Designing a nanobody against ribosomal protein uS15

The target is small ribosomal subunit protein uS15 from Dictyoglomus thermophilum: MALTKEEKKQIIEKFRLNENDSGSPEVQIALLTERIKRLTEHLKVHKKDYHSRVGLLKMIGRRRKLLKYLQEKDFERYKKLIQELGLRK

The binder starts as this nanobody, numbered sequentially along its chain: EVKLVESGGGLVQPGGSLRLSCAASGFTFPKAYLGWYRQTPGKQRDLVADISYYGITSYGDSVKGRFTISRDNTKNTVYLQMNSLKPEDTAVYYCARLVLEIFGIEYYWGQGTQVTVSS

Structure prediction before any mutation:
């Protein structure tokens, strides 16, 4: 479920705050969201891949932490990001 | 009401090509995640391809390099171009809208279109 260099670039370009941003919470959360989506699909077919399931849970936890951080730090950025990701609460 | 209508299925010889279409309504299509899935009797629906509203695609391993998902936001239509078809690609193909959630994905499904690749 690794993102290619080109896929990472596309996601960064879509979600970056400015041309110099490569590591903001928005970018990190967007990259995690794509990885989580891909791993969720993988595990529907490979139900006994417990190693990847642990990885999925870790990524979900990391994304929740970043979302909580962003929500507390800057609620307007948080709202905008959720809308742009299409992530349902 | 979310509505997804697949078309373009049929019978094709191995090595042939087909293009599936899915006409969508009942949601804001340009901001939607969309996908194609397939199912053989007695098995779960498997991811064939999906596409985000910002252009990131992903493919199942068995179709990578042979199938291409695309979308036309002006026609509210998602496509699956299937090349180099094999008997193993025989299945019912479903168009789907995906709604990403914190812990999973909610799916809205079309009725399906049969693709048969004769050996």
């Amino acid at each position: 479920m690794a993102l290619t260099k080109e896929e990472k670039k596309q996601i960064i370009e879509k979600f970056r705050l400015n041309e110099n941003d490569s590591g903001s919470p928005e970018v990190q959360i967007a990259l995690l969201t794509e990885r989580i989506k891909r791993l969720t699909e993988h595990l529907k077919v490979h139900k006994k891949d417990y190693h990847s399931r642990v990885g999925l849970l870790k990524m979900i936890g990391r994304r929740r932490k970043l979302l909580k951080y962003l929500q507390e730090k800057d609620f307007e950025r948080y709202k905008k990001l959720i809308q742009e990701l299409g992530l349902r609460k | 009401e979310v509505k997804l209508v697949e078309s373009g299925g049929g019978l094709v010889q191995p090595g042939g090509s087909l293009r599936l279409s899915c006409a969508a309504s009942g949601f804001t299509f340009p901001k939607a995640y969309l996908g194609w899935y397939r199912q053989t009797p007695g098995k779960q629906r498997d991811l064939v391809a999906d596409i985000s509203y910002y252009g990131i695609t992903s493919y199942g391993d068995s179709v990578k390099g042979r199938f291409t998902i695309s979308r036309d936001n002006t026609k509210n239509t998602v496509y699956l171009q299937m090349n180099s078809l094999k008997p193993e690609d025989t299945a019912v193909y479903y168009c789907a809208r995906l709604v990403l959630e914190i812990f999973g994905i909610e799916y809205y499904w079309g009725q399906g279109t049969q693709v048969t690749v004769s050996s």

All structures and outcomes here are computed predictions, not laboratory measurements.

Round 1 tries Y54M in CDR2 with L100Q and F103Y in CDR3. Binder Tyr54 rests on target Lys14 and Phe15, Leu100 touches target Lys37 and pairs backbones with Arg88, and Phe103 covers target Ile60 and Arg64. These replacements, placed in the starting design, seem highly unfavorable to predicted binding. No reliable pose emerges to show which is responsible, and the starting design remains the parent, the best design so far.

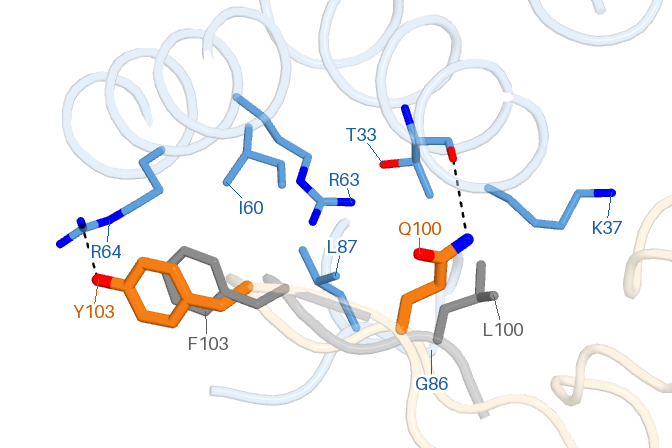
L100Q and F103Y near target Lys37, Ile60 and Arg64, with old side chains gray, new ones orange and target residues blue. Only one of the repeated predictions is pictured each time, with dashes for its possible hydrogen bonds; the discussion ignores those that don't recur across predictions.

Round 2 combines Y53H, S58E and I105S. Binder Tyr53 contacts target Lys14 and the Glu84 backbone, Ser58 grazes target Lys37 and Arg38, and Ile105 lies against target Thr40 and Glu41. Under these replacements, predicted binding is far worse. The binder cannot be placed with confidence, perhaps partly because serine is too small to cover the helix as isoleucine does.

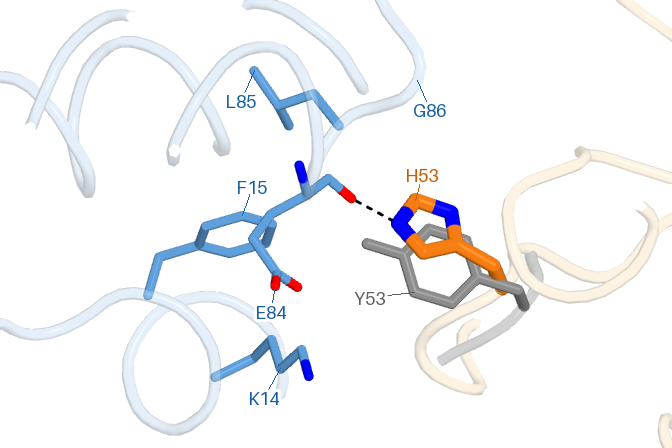
Y53H beside target Lys14, Phe15 and Glu84.

Round 3 makes S58Y, F103Y and E106D, changing the lightly engaged serine, the ring over target Ile60, and a glutamate that forms a salt bridge with target Arg88. Bearing these, the binder is predicted to bind about as strongly. Its Tyr58 meets target Arg38 and its Tyr103 hydrogen-bonds to target Arg64, but lost salt bridges to Arg88 may offset those gains. The parent stays.

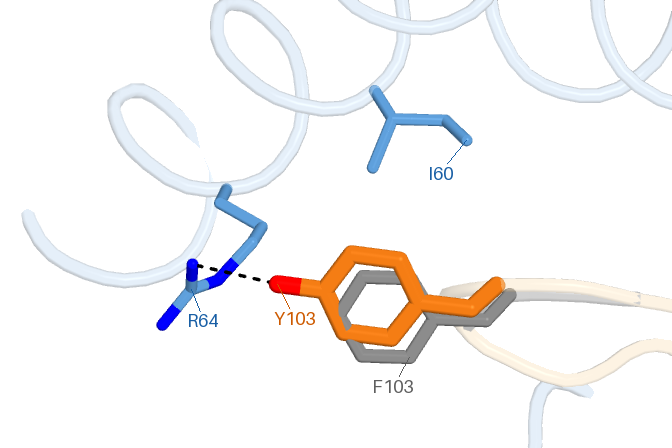
F103Y with target Ile60 and Arg64.

Round 4 puts Y53K, Y54R and I56E into CDR2. Both tyrosines lean on target Lys14, while binder Ile56 nestles among target Glu7, Gln10, Ile11 and Glu34. The set appears very unfavorable to modelled binding, leaving no trustworthy pose. Repulsion is a plausible cause, since each new charge would land near a like charge.

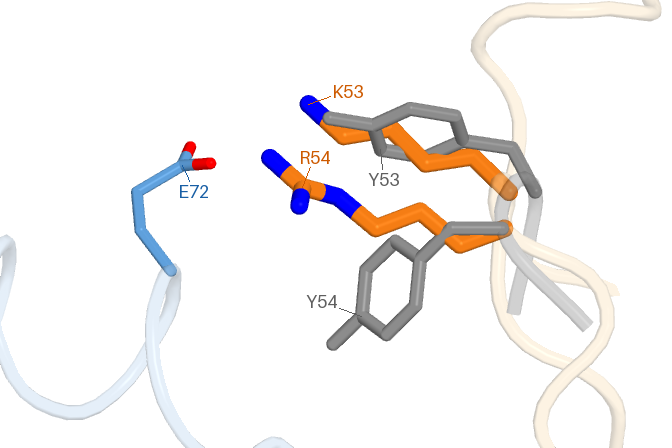
Y53K and Y54R with target Glu72, the old binder overlaid on the new pose.

Round 5 tests L100F, E106K and Y107D. Binder Leu100 and Glu106 both hold target Arg88, and binder Tyr107 hydrogen-bonds to target Glu41 and Lys44. With these changes, computed binding is far worse and the pose is uncertain. A lysine facing the target's arginine and an aspartate near its glutamate could both be repelled.

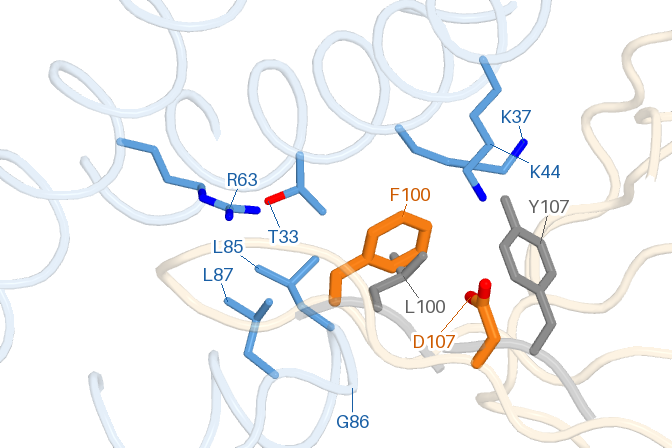
L100F and Y107D with target Lys37, Lys44 and Leu87.

Round 6 isolates S58Y, at the serine that skims target Lys37 and Arg38. The binder's expected affinity is essentially unchanged. The new ring lies against target Arg38, but binder Tyr33 loses its hydrogen bond to target Leu85, so contacts may simply be traded. The parent is kept.

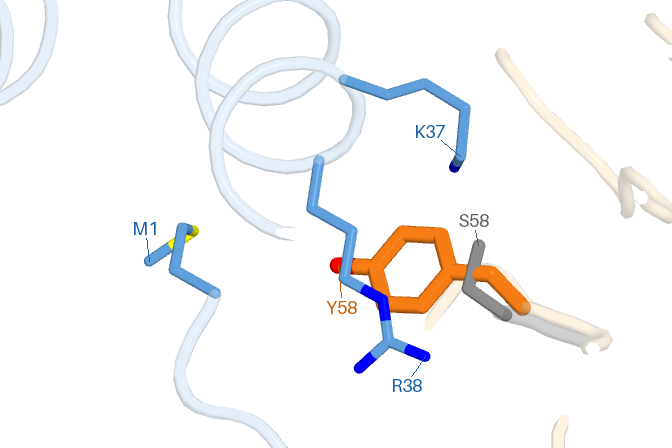
S58Y near target Lys37 and Arg38.

Round 7 brings Y33V, I102R and I105D. Binder Tyr33, in CDR1, bonds to the target's Leu85 backbone, Ile102 contacts target Arg63, Arg64 and Leu87, and Ile105 covers target Thr40 and Glu41. In the parent, these look strongly unfavorable to predicted binding. There is no dependable pose, but arginine among arginines and aspartate beside glutamate are likely mismatches.

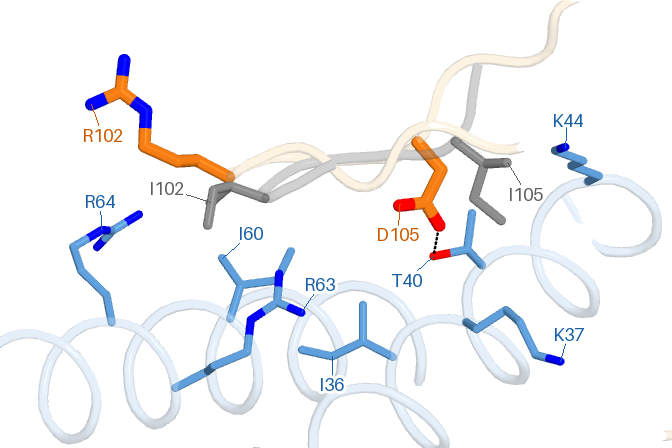
I102R and I105D with target Thr40, Arg63 and Arg64.

Round 8 tries S58N alone, again where serine only brushes target Lys37 and Arg38. Under S58N, predicted binding is better, and this design becomes the parent. Asparagine settles against target Arg38. Tyrosine reaches that residue too without benefit, so contact alone does not explain the gain; a compact amide may be easier to accommodate.

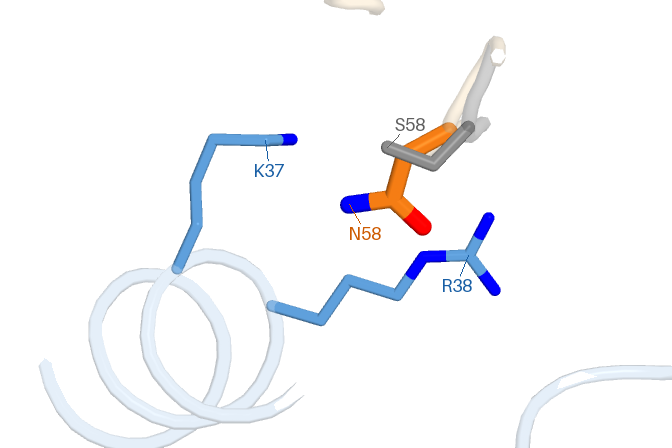
S58N near target Lys37 and Arg38.

Round 9 makes T57E, N58Q and Y107W. The binder's Thr57 backbone and Asn58 engage target Arg38, while its Tyr107 bonds to target Glu41 and Lys44. Carrying these, the binder is predicted to bind less strongly. Its Gln58 gains a hydrogen bond to target Glu41, but tryptophan lacks the tyrosine's bonds and framework Tyr37 also releases that glutamate, which may account for the decline.

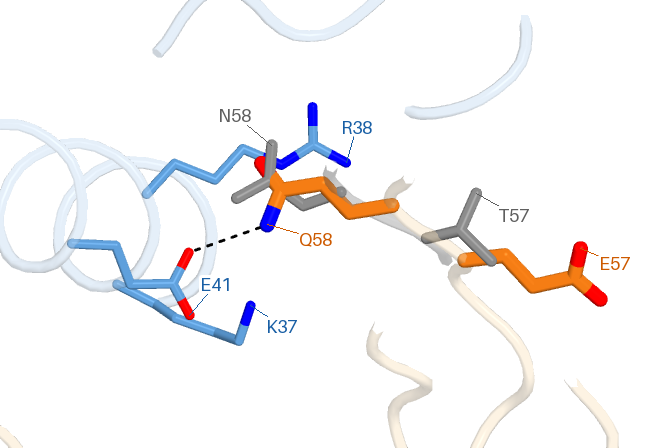
N58Q and T57E with target Lys37, Arg38 and Glu41.

Round 10 combines Y53N, T57P and I102L. Binder Tyr53 touches target Lys14 and Glu84, Thr57 bonds to target Arg38, and Ile102 meets target Arg63, Arg64, Leu87 and Lys89. The combination seems inconsequential for predicted binding and is not kept. Some packing goes, but the hydrogen bonds at all three positions survive, which may explain the tolerance.

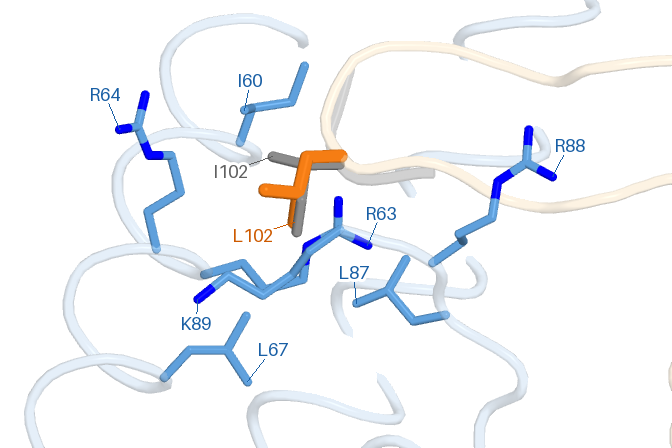
I102L among target Arg63, Arg64, Leu87 and Lys89.

Round 11 tests N58D, V99D and I102A, whose original side chains rest on target Arg38, Arg88 and the patch around Leu87, respectively. Under these replacements, modelled binding is worse. Binder Asp58 forms a salt bridge with target Lys37, but Asp99 finds no stable partner and Ala102 makes only backbone bonds. Lost nonpolar packing probably outweighs the new charge pair.

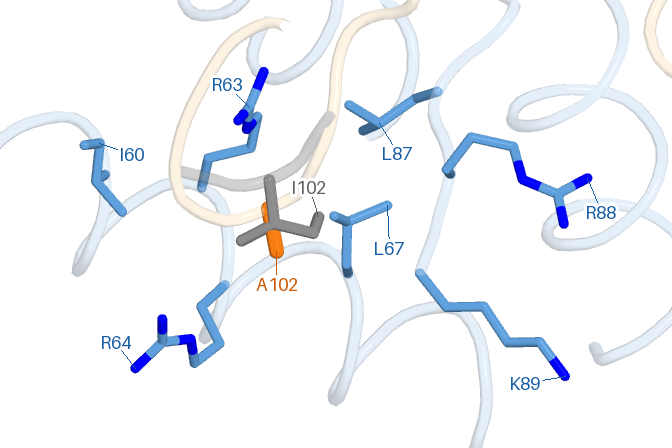
I102A among target Arg63, Leu87 and Arg88.

Round 12 takes I102L by itself, where isoleucine lies against target Arg64, Leu87 and Lys89. With leucine, the binder has about the same computed affinity, so the parent stands. Leucine gives up target Arg64 but adds a backbone bond to Arg88, apparently an even exchange.

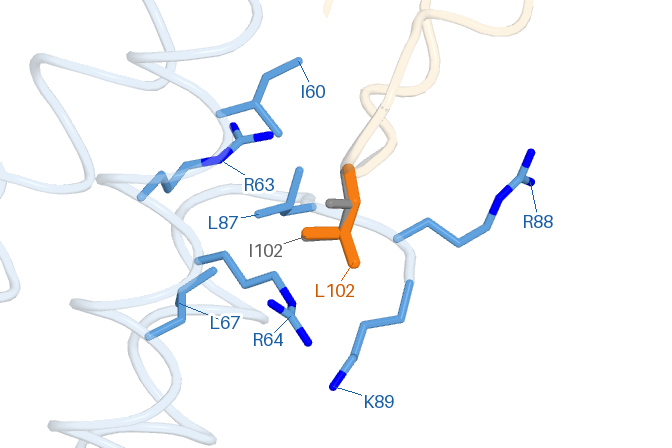
I102L with target Arg64, Leu87, Arg88 and Lys89.

Round 13 introduces D50Q, L100E and I102W. Binder Asp50 pairs with target Lys37 despite nearby Glu34 and Glu41, while binder Leu100 and Ile102 hold the target's Leu87 to Lys89 loop. These appear very unfavorable to predicted binding, and no convincing pose forms. A lost salt bridge, a buried charge or an oversized ring could each contribute.

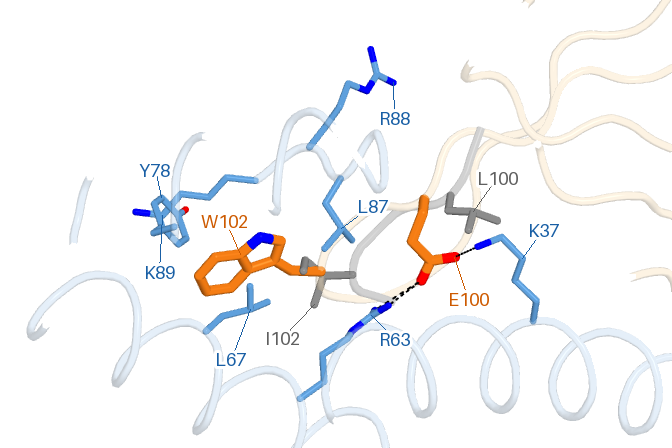
I102W and L100E with target Lys37, Arg63 and Leu87.

Round 14 makes I56L, L98I and I105L. Binder Ile56 sits by target Ile11, Leu98 hardly reaches target Glu41, and Ile105 spans target Lys37, Thr40 and Glu41. Under this trio, predicted binding is better, and all three pass into the parent. Both new leucines keep their predecessors' partners, Ile98 has no lasting contact, and binder Leu100 now meets target Leu87. A subtly better fit is plausible, though no single replacement can be credited.

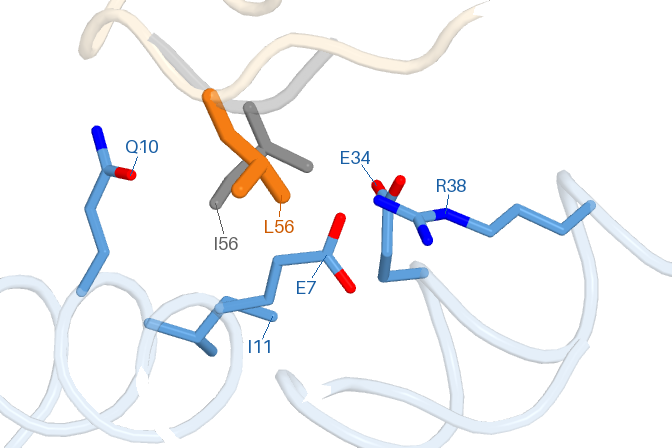
I56L among target Glu7, Gln10, Ile11 and Glu34.

Round 15 tries L56Y, N58E and F103M, at residues lying against the target's Ile11 patch, its Arg38, and its Ile60 and Arg64, respectively. So altered, the binder is expected to bind far less strongly. Without a credible pose the cause is unclear, though tyrosine may crowd the space that leucine fills.

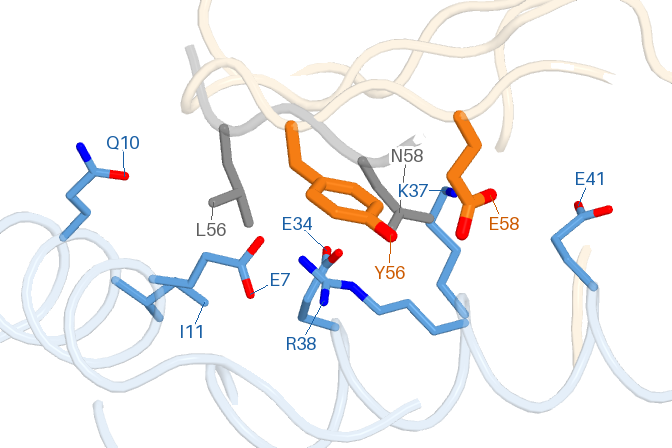
L56Y and N58E with target Ile11, Glu34 and Arg38.

Round 16 combines D50N, Y54I and N58Y. Binder Asp50 pairs with target Lys37, Tyr54 covers target Ile11, Lys14 and Phe15, and Asn58 touches target Arg38. Placed in the parent, these seem unfavorable to computed binding. The salt bridge becomes a hydrogen bond, and isoleucine misses target Phe15. Either loss could matter, as could giving up the binder's Asn58.

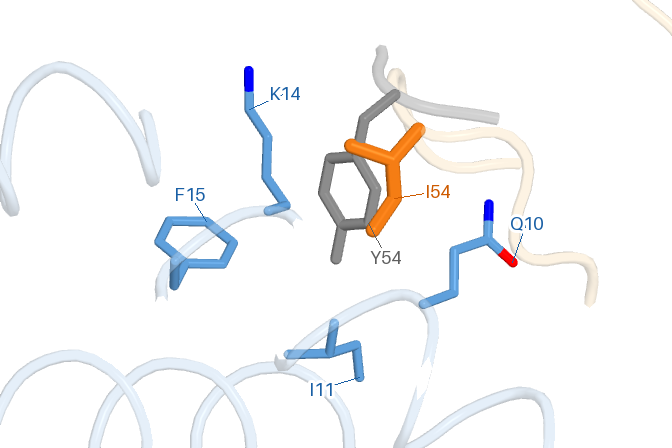
Y54I with target Gln10, Ile11, Lys14 and Phe15.

Round 17 tests Y33T, F103D and E106D. Binder Tyr33 bonds to target Leu85, Phe103 covers target Ile60 and Arg64, and Glu106 pairs with target Arg88. Predicted binding is largely unaffected, and the parent stays. Threonine makes no steady contact, but binder Asp106 retains its salt bridge and Asp103 forms one with target Arg64, possibly compensating for the missing rings.

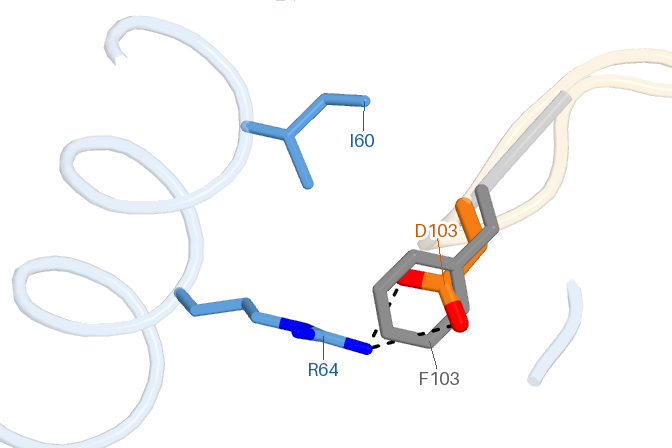
F103D with target Ile60 and Arg64.

Round 18 makes Y53N, V99I and E106D. Binder Tyr53 contacts target Lys14 and Glu84, while binder Val99 and Glu106 engage target Arg88. Bearing these, the binder is predicted to bind more strongly and becomes the parent. Asparagine keeps the bond to the target's Glu84 backbone, and both Arg88 contacts persist. The larger Ile99 may pack better, since the other two replacements also occur in neutral rounds, but nothing isolates it.

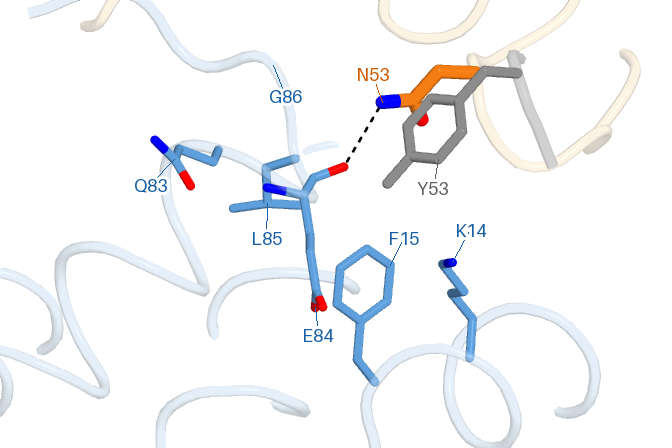
Y53N beside target Lys14, Glu84 and Leu85.

Round 19 tries T57H, at a threonine that now only skims target Glu7 and Arg38. It seems that T57H is inconsequential for predicted binding, and it is not kept. Histidine is just as loosely engaged, which suggests that this side chain contributes little.

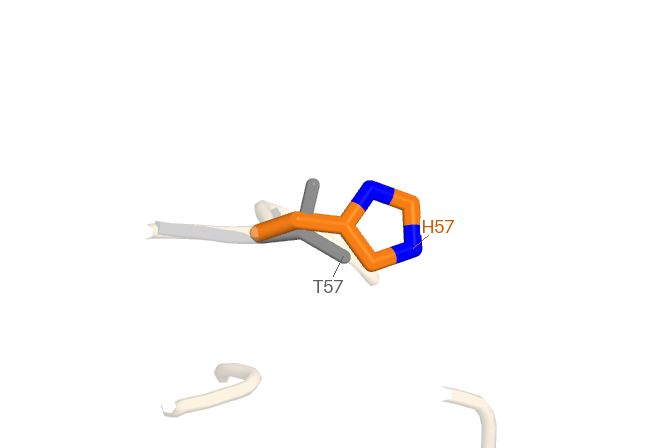
T57H, with no target residue close enough to be drawn.

The best design comes from round 18 and carries Y53N, I56L, S58N, L98I, V99I, I105L and E106D. Its predicted binding is far better than the starting design's, with a confidently modelled interface.

Its sequence is: EVKLVESGGGLVQPGGSLRLSCAASGFTFPKAYLGWYRQTPGKQRDLVADISNYGLTNYGDSVKGRFTISRDNTKNTVYLQMNSLKPEDTAVYYCARIILEIFGLDYYWGQGTQVTVSS

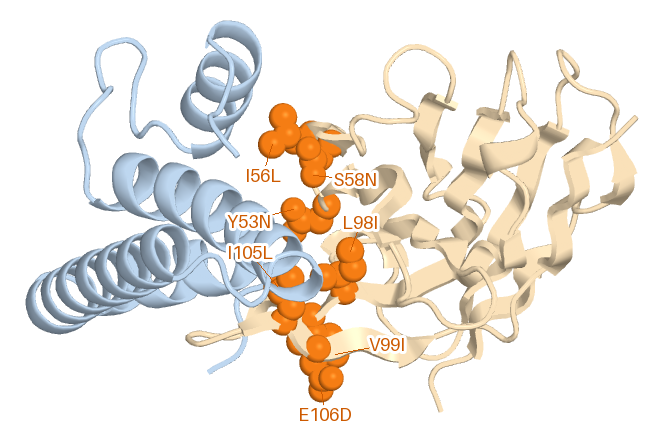
The final complex, with the target pale blue, the binder pale orange and side chains that differ from the start as orange spheres.

Against this target, the predictions favor medium-sized aliphatic side chains that lie on nonpolar residues and the carbon stems of charged ones. Binder Leu56 fits beside target Ile11, and binder Leu105 spans target Lys37, Thr40 and Glu41. The binder's Ile99, Leu100 and Ile102 hold the target's Leu87 to Lys89 loop, with leucine also acceptable at 102.

Around these, the predictions favor binder Asn58 against target Arg38, the only gain traced to a single replacement. They also favor keeping binder Tyr54 over target Phe15, binder Tyr37 and Tyr107 bonded to target Glu41, binder Asp50 paired with target Lys37, and acids at 101 and 106 facing target Arg88. Asparagine suffices at binder position 53, and positions 33, 57 and 103 allow some variety.

The predictions argue against charges at the aliphatic positions, large rings at 56, 100 or 102, small side chains at 102 or 105, and positive charges facing target Lys14 or Arg88. These cautions are inferred from replacements made in groups, so they are firmer as a pattern than at any one position.